Engineer: The target is a CesT family type III secretion system chaperone from Aeromonas.

Target sequence: MNEQFDAALNALGHHLGIPLTTTEGVASITLDNSHTIHLAAIGDSQLALFVRLSPLKDAEQAIALLQQNLFSANPASPRIALSPDNHLILWSQHPLSAMDGSTLYQALTTLHHHSLSGLSASSDISESDRHDYSPSPLLKV

Starting minibinder: SEELREYFEQFGEYEIPPGGPPNVTVQVSPEQYEEILKFLEKNLEEIEKEENRRVFFLKKFGVLYELFREGDKYFFVRRIVKQ

Predicted complex (target, then binder):
Amino acid sequence: MNEQFDAALNALGHHLGIPLTTTEGVASITLDNSHTIHLAAIGDSQLALFVRLSPLKDAEQAIALLQQNLFSANPASPRIALSPDNHLILWSQHPLSAMDGSTLYQALTTLHHHSLSGLSASSDISESDRHDYSPSPLLKV
Amino acid sequence: SEELREYFEQFGEYEIPPGGPPNVTVQVSPEQYEEILKFLEKNLEEIEKEENRRVFFLKKFGVLYELFREGDKYFFVRRIVKQ
């Protein structure tokens, strides 16, 4: 199962023009100095992509995000979760059997796009779209 | 290293540059950092050299490859140069 994940990563790397590696089973990719997207195998048959975003701002934001998190026709569409340390986590999950370079690239860019524009606080999210942005973020809990 | 060699060998044979955004950064291990550096030093023109940052140019496609360290973390960057 790690072999299938490694093959998918190698195919993605050729698509992106950069070899991809893992550290403790996780690949970490930053597109255009935005949020870092992490990729990891889950069990032996699933691939997760996930992005740690800003801390949850307040209860009003939490409600808005929960309202956006309803089921959809596409089970692979990105979803929002909250980490134990109160950070928003944007994620999607896919069968490894469905992943090649093209489909993984599509999943990566879908998550990247959502990280820039898919949240209800979109003006604050655009301010924080640079990965190495200084520690004065607009979204603060 | 065989994987890195195959990767760059295939990349050099592309008719067009790879797609994707202009800037892609990957966190790498110290061992991968050194393997990539050895490959870049041998095969590409180094255009910038600083204490914690090395920049190489792949002329064929107008691509910059950058290696840098930040604390105990190591990074590899592919940057597409626009004309």
């Amino acid at each position: 199962m790690n072999e299938q994940f490694d093959a998918a990563l190698n195919a993605l790397g050729h698509h992106l023009g950069i070899p991809l590696t893992t550290t403790e089973g996780v690949a970490s990719i930053t597109l255009d100095n935005s949020h870092t997207i992490h990729l990891a195998a889950i069990g032996d048959s699933q691939l997760a992509l996930f992005v740690r975003l800003s801390p949850l701002k307040d209860a009003e934001q939490a409600i808005a995000l929960l309202q956006q998190n309803l089921f959809s026709a596409n089970p692979a569409s990105p979803r929002i979760a909250l980490s134990p340390d109160n950070h928003l986590i944007l994620w999607s999950q896919h069968p490894l059997s469905a992943m090649d370079g093209s489909t993984l690239y599509q999943a990566l860019t879908t998550l990247h796009h959502h990280s820039l524009s898919g949240l209800s606080a979109s003006s604050d999210i655009s301010e924080s779209d640079r990965h190495d942005y200084s520690p004065s973020p607009l979204l603060k809990v | 290293s065989e994987e890195l060699r195959e990767y760059f060998e295939q990349f050099g044979e592309y008719e067009i540059p790879p797609g994707g955004p202009p800037n892609v950064t990957v966190q790498v291990s110290p061992e991968q950092y050194e393997e990539i550096l050895k490959f870049l030093e041998k095969n590409l023109e180094e255009i910038e050299k600083e204490e914690n940052r090395r920049v190489f140019f792949l002329k064929k496609f107008g691509v910059l490859y950058e290696l840098f360290r930040e604390g105990d973390k190591y990074f590899f960057v592919r940057r597409i140069v626009k004309q």

Analyst: All structures here are computed, and every outcome comes from comparing predictions, not measurements.

Engineer: Is binding worse or better with the binder's Val26 swapped to Glu?

Analyst: Far worse, by prediction, so the starting sequence remains the working design. Val26, on the first strand, rests against target Ile18, whereas the Glu candidate has no reliable placement. The likely problem is a charge pressed against a hydrophobic side chain.

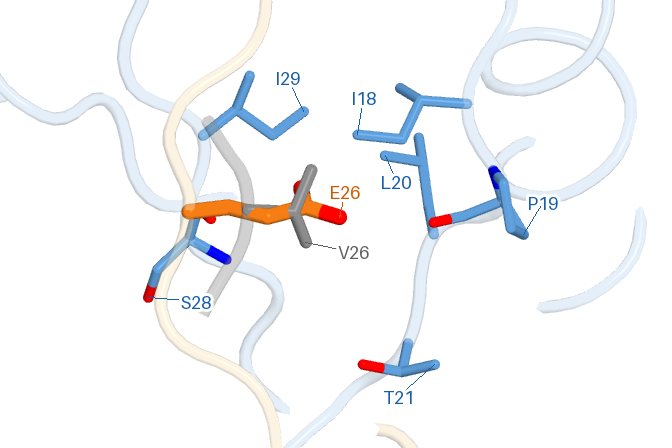
Val26 to Glu laid onto the earlier pose, with the old side chain gray, the new one orange, and target residues including Ile18 and Ile29 blue. In every panel, a dashed line is a polar contact in that particular model; some don't hold up in repeat predictions, and the text doesn't count them.

Engineer: I'm worried Pro18 to Ser with Arg78 to Gln might wreck binding. Should I be?

Analyst: Yes, binding is predicted to worsen. In the binder's loop, Ser18 loses proline's contact with target Gly17. On the fifth strand, Gln78 keeps arginine's hydrogen bond to the target's Leu16 backbone and its packing against Ile18. But the binder shifts, its Tyr65 loses a hydrogen bond to the target's Gly17 backbone, and its Pro21 leaves target Asp32. Either swap could be responsible.

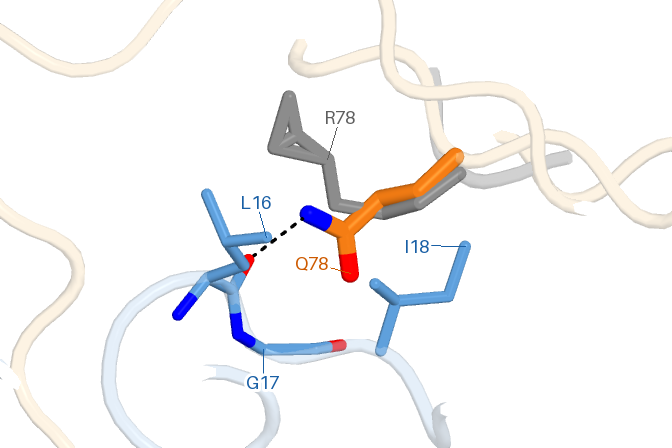
Arg78 to Gln beside target Leu16, Gly17 and Ile18.

Engineer: Does Arg78 to Glu give the target a stronger partner than the working design?

Analyst: No, a far weaker one in the model, with no dependable bound arrangement. Arginine can donate a hydrogen bond to the backbone carbonyl of target Leu16. Glutamate cannot, and its negative charge probably suits that oxygen poorly.

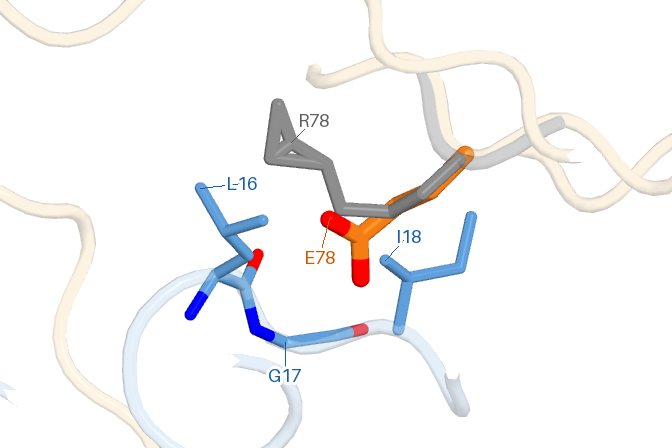
Arg78 to Glu near target Leu16, Gly17 and Ile18.

Engineer: Suppose Tyr14 to Gln and Arg78 to Tyr were present. Would this be a poorer binder?

Analyst: Yes, a much poorer one is expected. The binder's loop residue Tyr14 bonds to the backbone of target His14, and its Arg78 to that of target Leu16. Disturbing both links may be too costly, but the candidate's position is too uncertain to tell which matters.

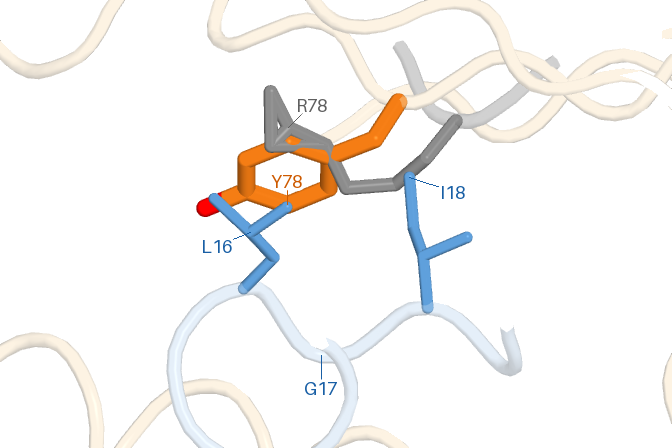
Arg78 to Tyr with target Leu16, Gly17 and Ile18.

Engineer: Is binding enhanced by Leu4 to Ser with Pro18 to Lys?

Analyst: No, predicted binding is essentially unaltered, and the working design stays. Ser4, in the binder's first helix, gives up leucine's contact with target Pro19, and Lys18 gives up proline's with target Gly17. As the binder shifts, its Tyr7 leaves target His14 and Ile18. New packing may compensate: binder Phe11 meets target Pro19, and binder Tyr14 meets target Gly13 and Gly17.

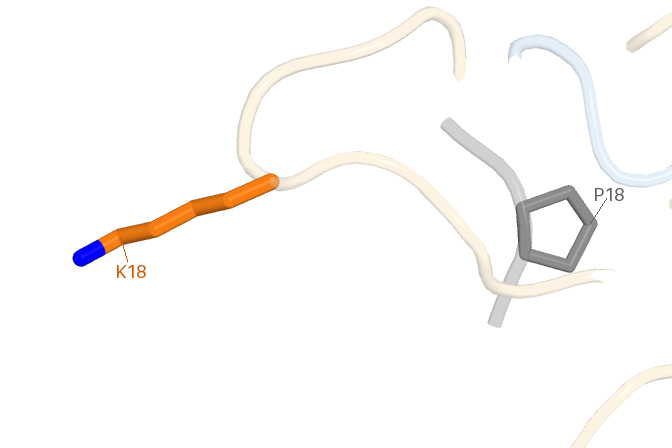
Pro18 to Lys, with the old binder laid onto the new pose and no target residue near enough to draw.

Engineer: Determine whether binding rises after Asn23 to Glu and Arg78 to Ile.

Analyst: No, computed binding falls steeply, and no trustworthy complex emerges. Asn23, on the binder's first strand, pairs its backbone with target Asp32, so Glu there might bring two negative charges together. Binder Ile78, meanwhile, cannot make arginine's side-chain hydrogen bond. The two effects cannot be separated here.

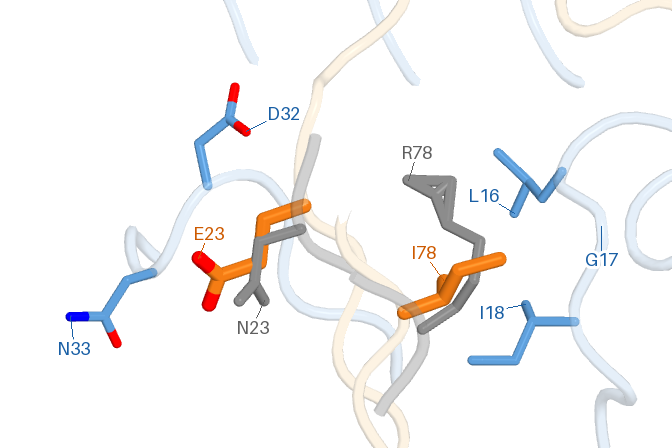
Asn23 to Glu and Arg78 to Ile, with target residues including Leu16, Ile18 and Asp32.

Engineer: Is binding worse or better with Glu6 to Met and Asn23 to Ile?

Analyst: Far better, by prediction, and this becomes the working design. The contacts don't explain it. Neither Glu6 nor Met6, in the binder's first helix, touches the target consistently, and Ile23 keeps the same backbone bonds to target Asp32. Isoleucine generally favors strands, and methionine removes a charge, but neither swap can be credited alone.

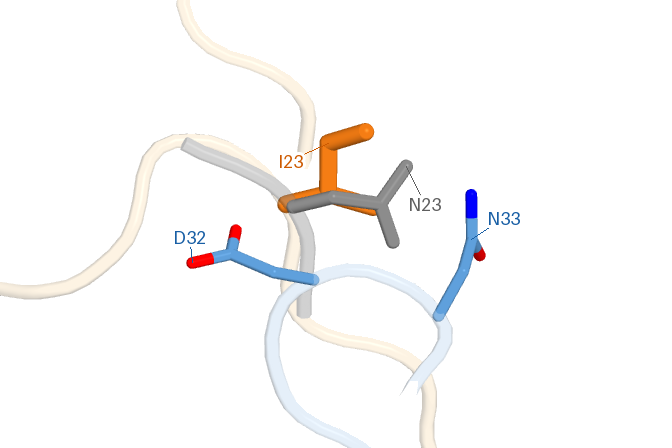
Asn23 to Ile beside target Asp32 and Asn33.

Engineer: Should I worry that Gln10 to Leu might wreck binding?

Analyst: Yes, it is predicted to worsen. Gln10, in the binder's first helix, only grazes target His14. Leucine settles against target Pro19 instead, while binder Tyr7 loses its packing with target His14. The new hydrophobic contact may not repay the disturbance to its neighbor.

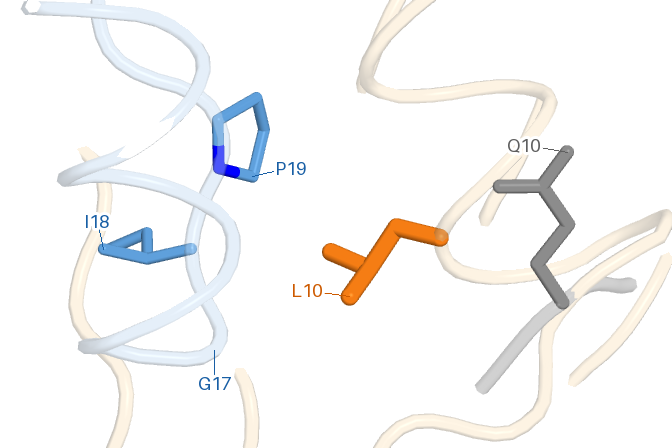
Gln10 to Leu near target Gly17, Ile18 and Pro19, with the old binder laid onto the new pose.

Engineer: Does Arg78 to Thr give the target a stronger partner?

Analyst: No, a far weaker one is expected. Threonine still touches target Ile18, but the bond to the target's Leu16 backbone disappears. The binder moves, and its Tyr65 stops bonding to target Gly17. Threonine has a hydrogen-bond donor, but is probably too short to deliver it where arginine does.

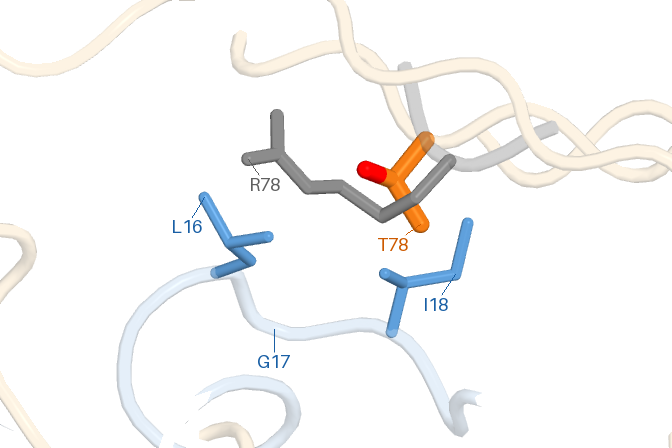
Arg78 to Thr next to target Leu16, Gly17 and Ile18.

Engineer: Suppose Tyr65 to Gln and Phe76 to Leu were present. Would the binder be poorer?

Analyst: Yes, poorer in the model. On the binder's fourth strand, Gln65 only brushes target Gly17, where tyrosine bonds to the backbone. On the fifth, Leu76 keeps phenylalanine's contacts with target Ile18 and Pro19. Binder Val26 gains target Leu20 and Ile29, while binder Tyr14 leaves target His14. The lost hydrogen bond is a plausible cause, though this pair cannot establish that.

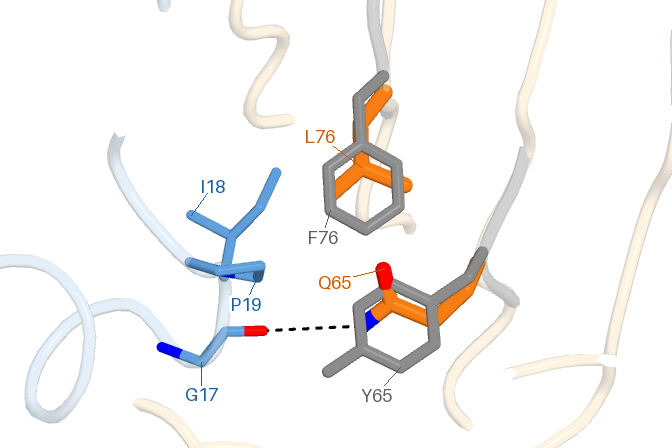
Phe76 to Leu and Tyr65 to Gln with target Gly17, Ile18 and Pro19.

Engineer: Is binding enhanced by Val77 to Met with Arg78 to Gln?

Analyst: No, predicted binding is diminished. Binder position 77 hardly reaches target Ile18 with either side chain. Gln78 keeps the bond to target Leu16 but loses the packing against Ile18. Although binder Val26 gains target Ile29, binder Tyr65 again loses its bond to target Gly17, suggesting that arginine helps hold this patch together.

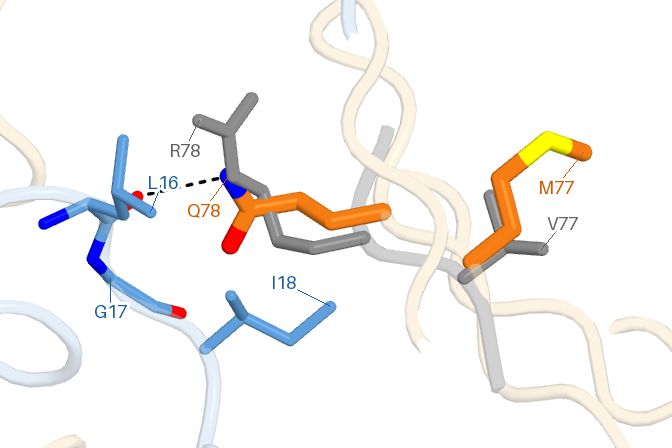
Arg78 to Gln and Val77 to Met near target Leu16, Gly17 and Ile18.

Engineer: Determine whether binding rises after Gln10 to Tyr and Arg78 to Leu.

Analyst: No, it is computed to fall. Binder Tyr10 lies against target His14, which glutamine only skims. Binder Leu78 contacts target Gly17 and Ile18 but cannot bond to the Leu16 backbone. Packing seems a poor substitute for that bond, although the tyrosine may share the blame.

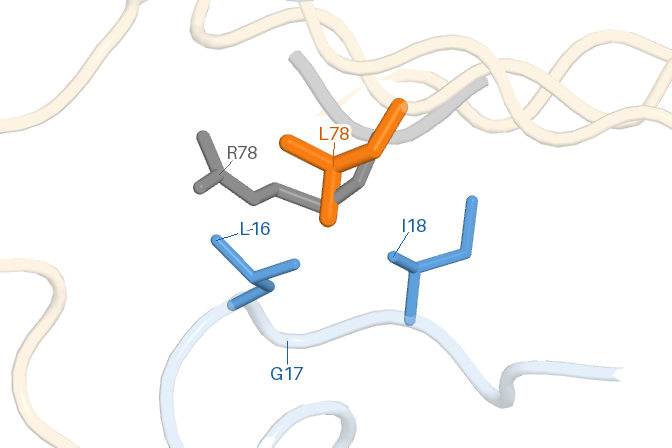
Arg78 to Leu beside target Leu16, Gly17 and Ile18.

Engineer: Is binding worse or better with Phe76 to Leu alone?

Analyst: Better, by prediction, so Leu76 joins the working design. Both residues contact target Ile18 and Pro19, leaving the gain unexplained, though the smaller, flexible leucine may fit more comfortably. This also points to Tyr65 to Gln as the harmful half of the earlier pair.

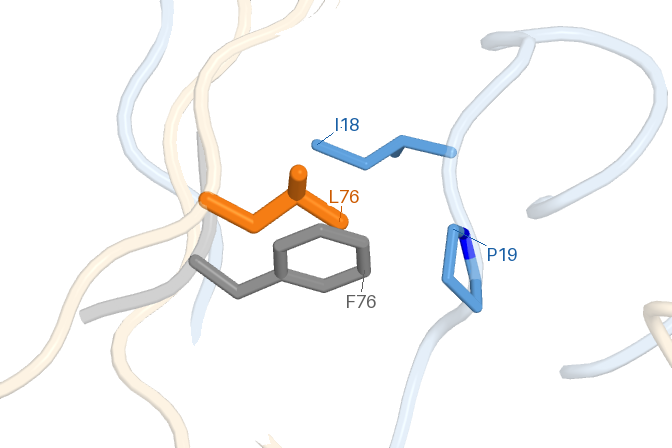
Phe76 to Leu with target Ile18 and Pro19.

Engineer: I'm worried Pro21 to Tyr with Ile23 to Leu might wreck binding. Should I be?

Analyst: Yes, binding is expected to worsen. In the binder's loop, Tyr21 keeps proline's contact with target Leu31, adds target Asp32, Tyr105 and His112, and hydrogen-bonds to target Thr109. Binder Leu23 retains the backbone bonds and adds packing against target Asp32 and Asn33. Other contacts form too, though binder Tyr14 and Ile16 lose target His14 and Leu16, respectively. So many gains make the decline hard to explain; perhaps the loop needs proline's rigidity.

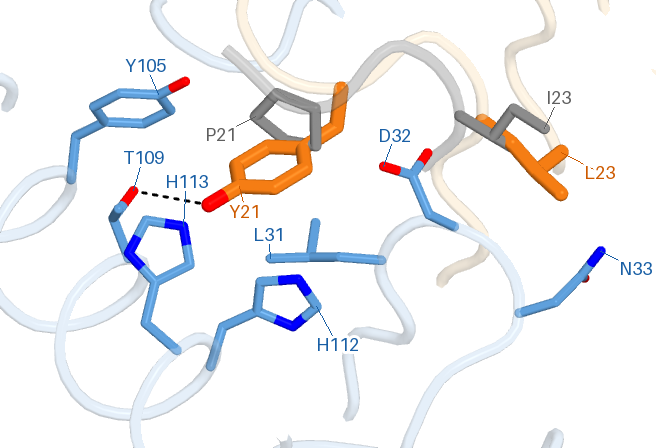
Pro21 to Tyr and Ile23 to Leu amid target residues including Leu31, Asp32, Tyr105 and Thr109.

Engineer: Do Pro22 to Lys and Ile23 to Asn give the target a stronger partner?

Analyst: Yes, a stronger one in the model, and both enter the working design. The binder's loop residue Pro22 leans on target Asp32, whereas Lys22 makes a backbone hydrogen bond to it. Lysine's positive charge may also suit that acid, though no salt bridge appears. Asn23 restores the binder's original residue with the same backbone bonds. Neither swap is isolated.

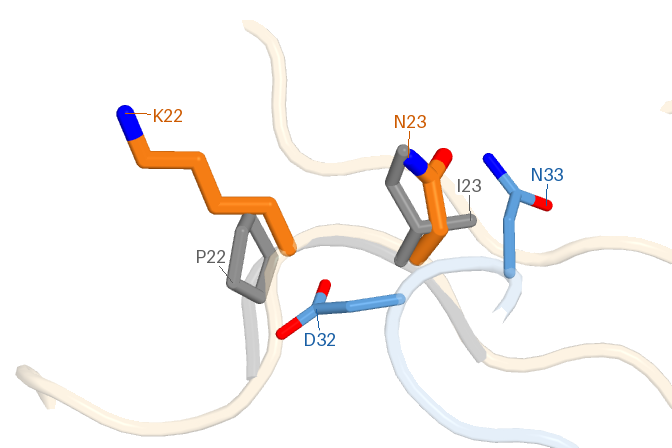
Ile23 to Asn and Pro22 to Lys beside target Asp32 and Asn33.

Engineer: Suppose Tyr7 to Glu and Val24 to Tyr were present. Would this be a poorer binder?

Analyst: Yes, far poorer by prediction. Binder Tyr7 lies against target Gly13, His14, Ile18 and Pro19, and hydrogen-bonds to target Asn10, Gly17 and Ile18. Glutamate offers only a bond to target His14. On the binder's first strand, Tyr24 keeps valine's contacts with target Leu16 and Leu31 but trades Ile18 for Ile29. Binder Glu3 also loses target Thr21 and Thr22. Removing one ring or crowding in the other could each be costly.

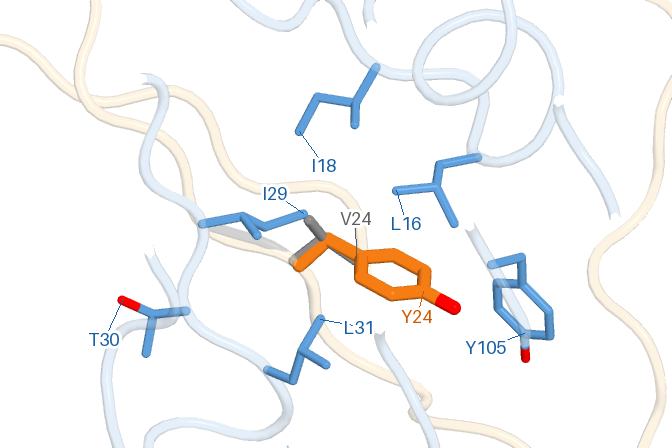
Val24 to Tyr among target residues including Leu16, Ile18, Ile29 and Leu31.

Engineer: Which design is best overall?

Analyst: The one carrying Glu6 to Met, Pro22 to Lys and Phe76 to Leu, which is predicted to bind far better than the start. In its confidently modelled interface, binder Met6 rests against target Asn10.

Final sequence: SEELRMYFEQFGEYEIPPGGPKNVTVQVSPEQYEEILKFLEKNLEEIEKEENRRVFFLKKFGVLYELFREGDKYFLVRRIVKQ

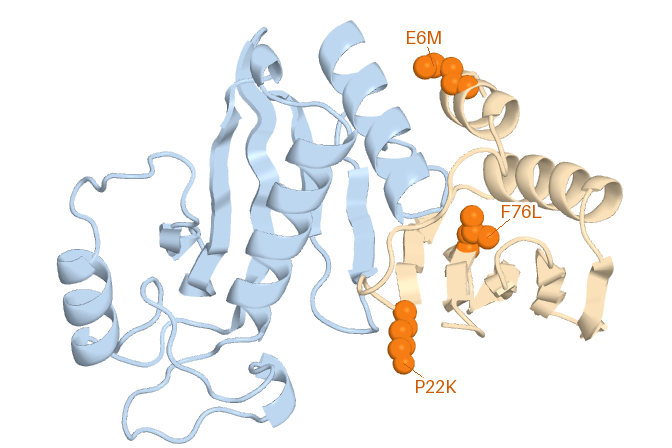
The whole final complex, with the target pale blue, the binder pale orange, and side chains that differ from the start as orange spheres.

Engineer: What does this target want from a binder?

Analyst: The predictions favor hydrophobic packing around target Ile18 and Pro19, combined with hydrogen bonds to the nearby backbone. Binder Val24, Val26 and Leu76 supply modest aliphatic side chains, while Tyr7 supplies both a ring and hydrogen bonds. Binder Tyr65 and Arg78 provide long-reaching donors to target Gly17 and Leu16. Every candidate replacing that arginine fares worse.

They also favor backbone pairing of binder positions 23 and 25 with target Asp32 and Thr30. Binder position 23 accepts Asn or Ile, while Met6 and Lys22 are supported only as parts of paired swaps. The predictions argue against Glu at binder positions 26 or 78, against Leu at 10, and against trading hydrogen bonds to the target's backbone for extra packing.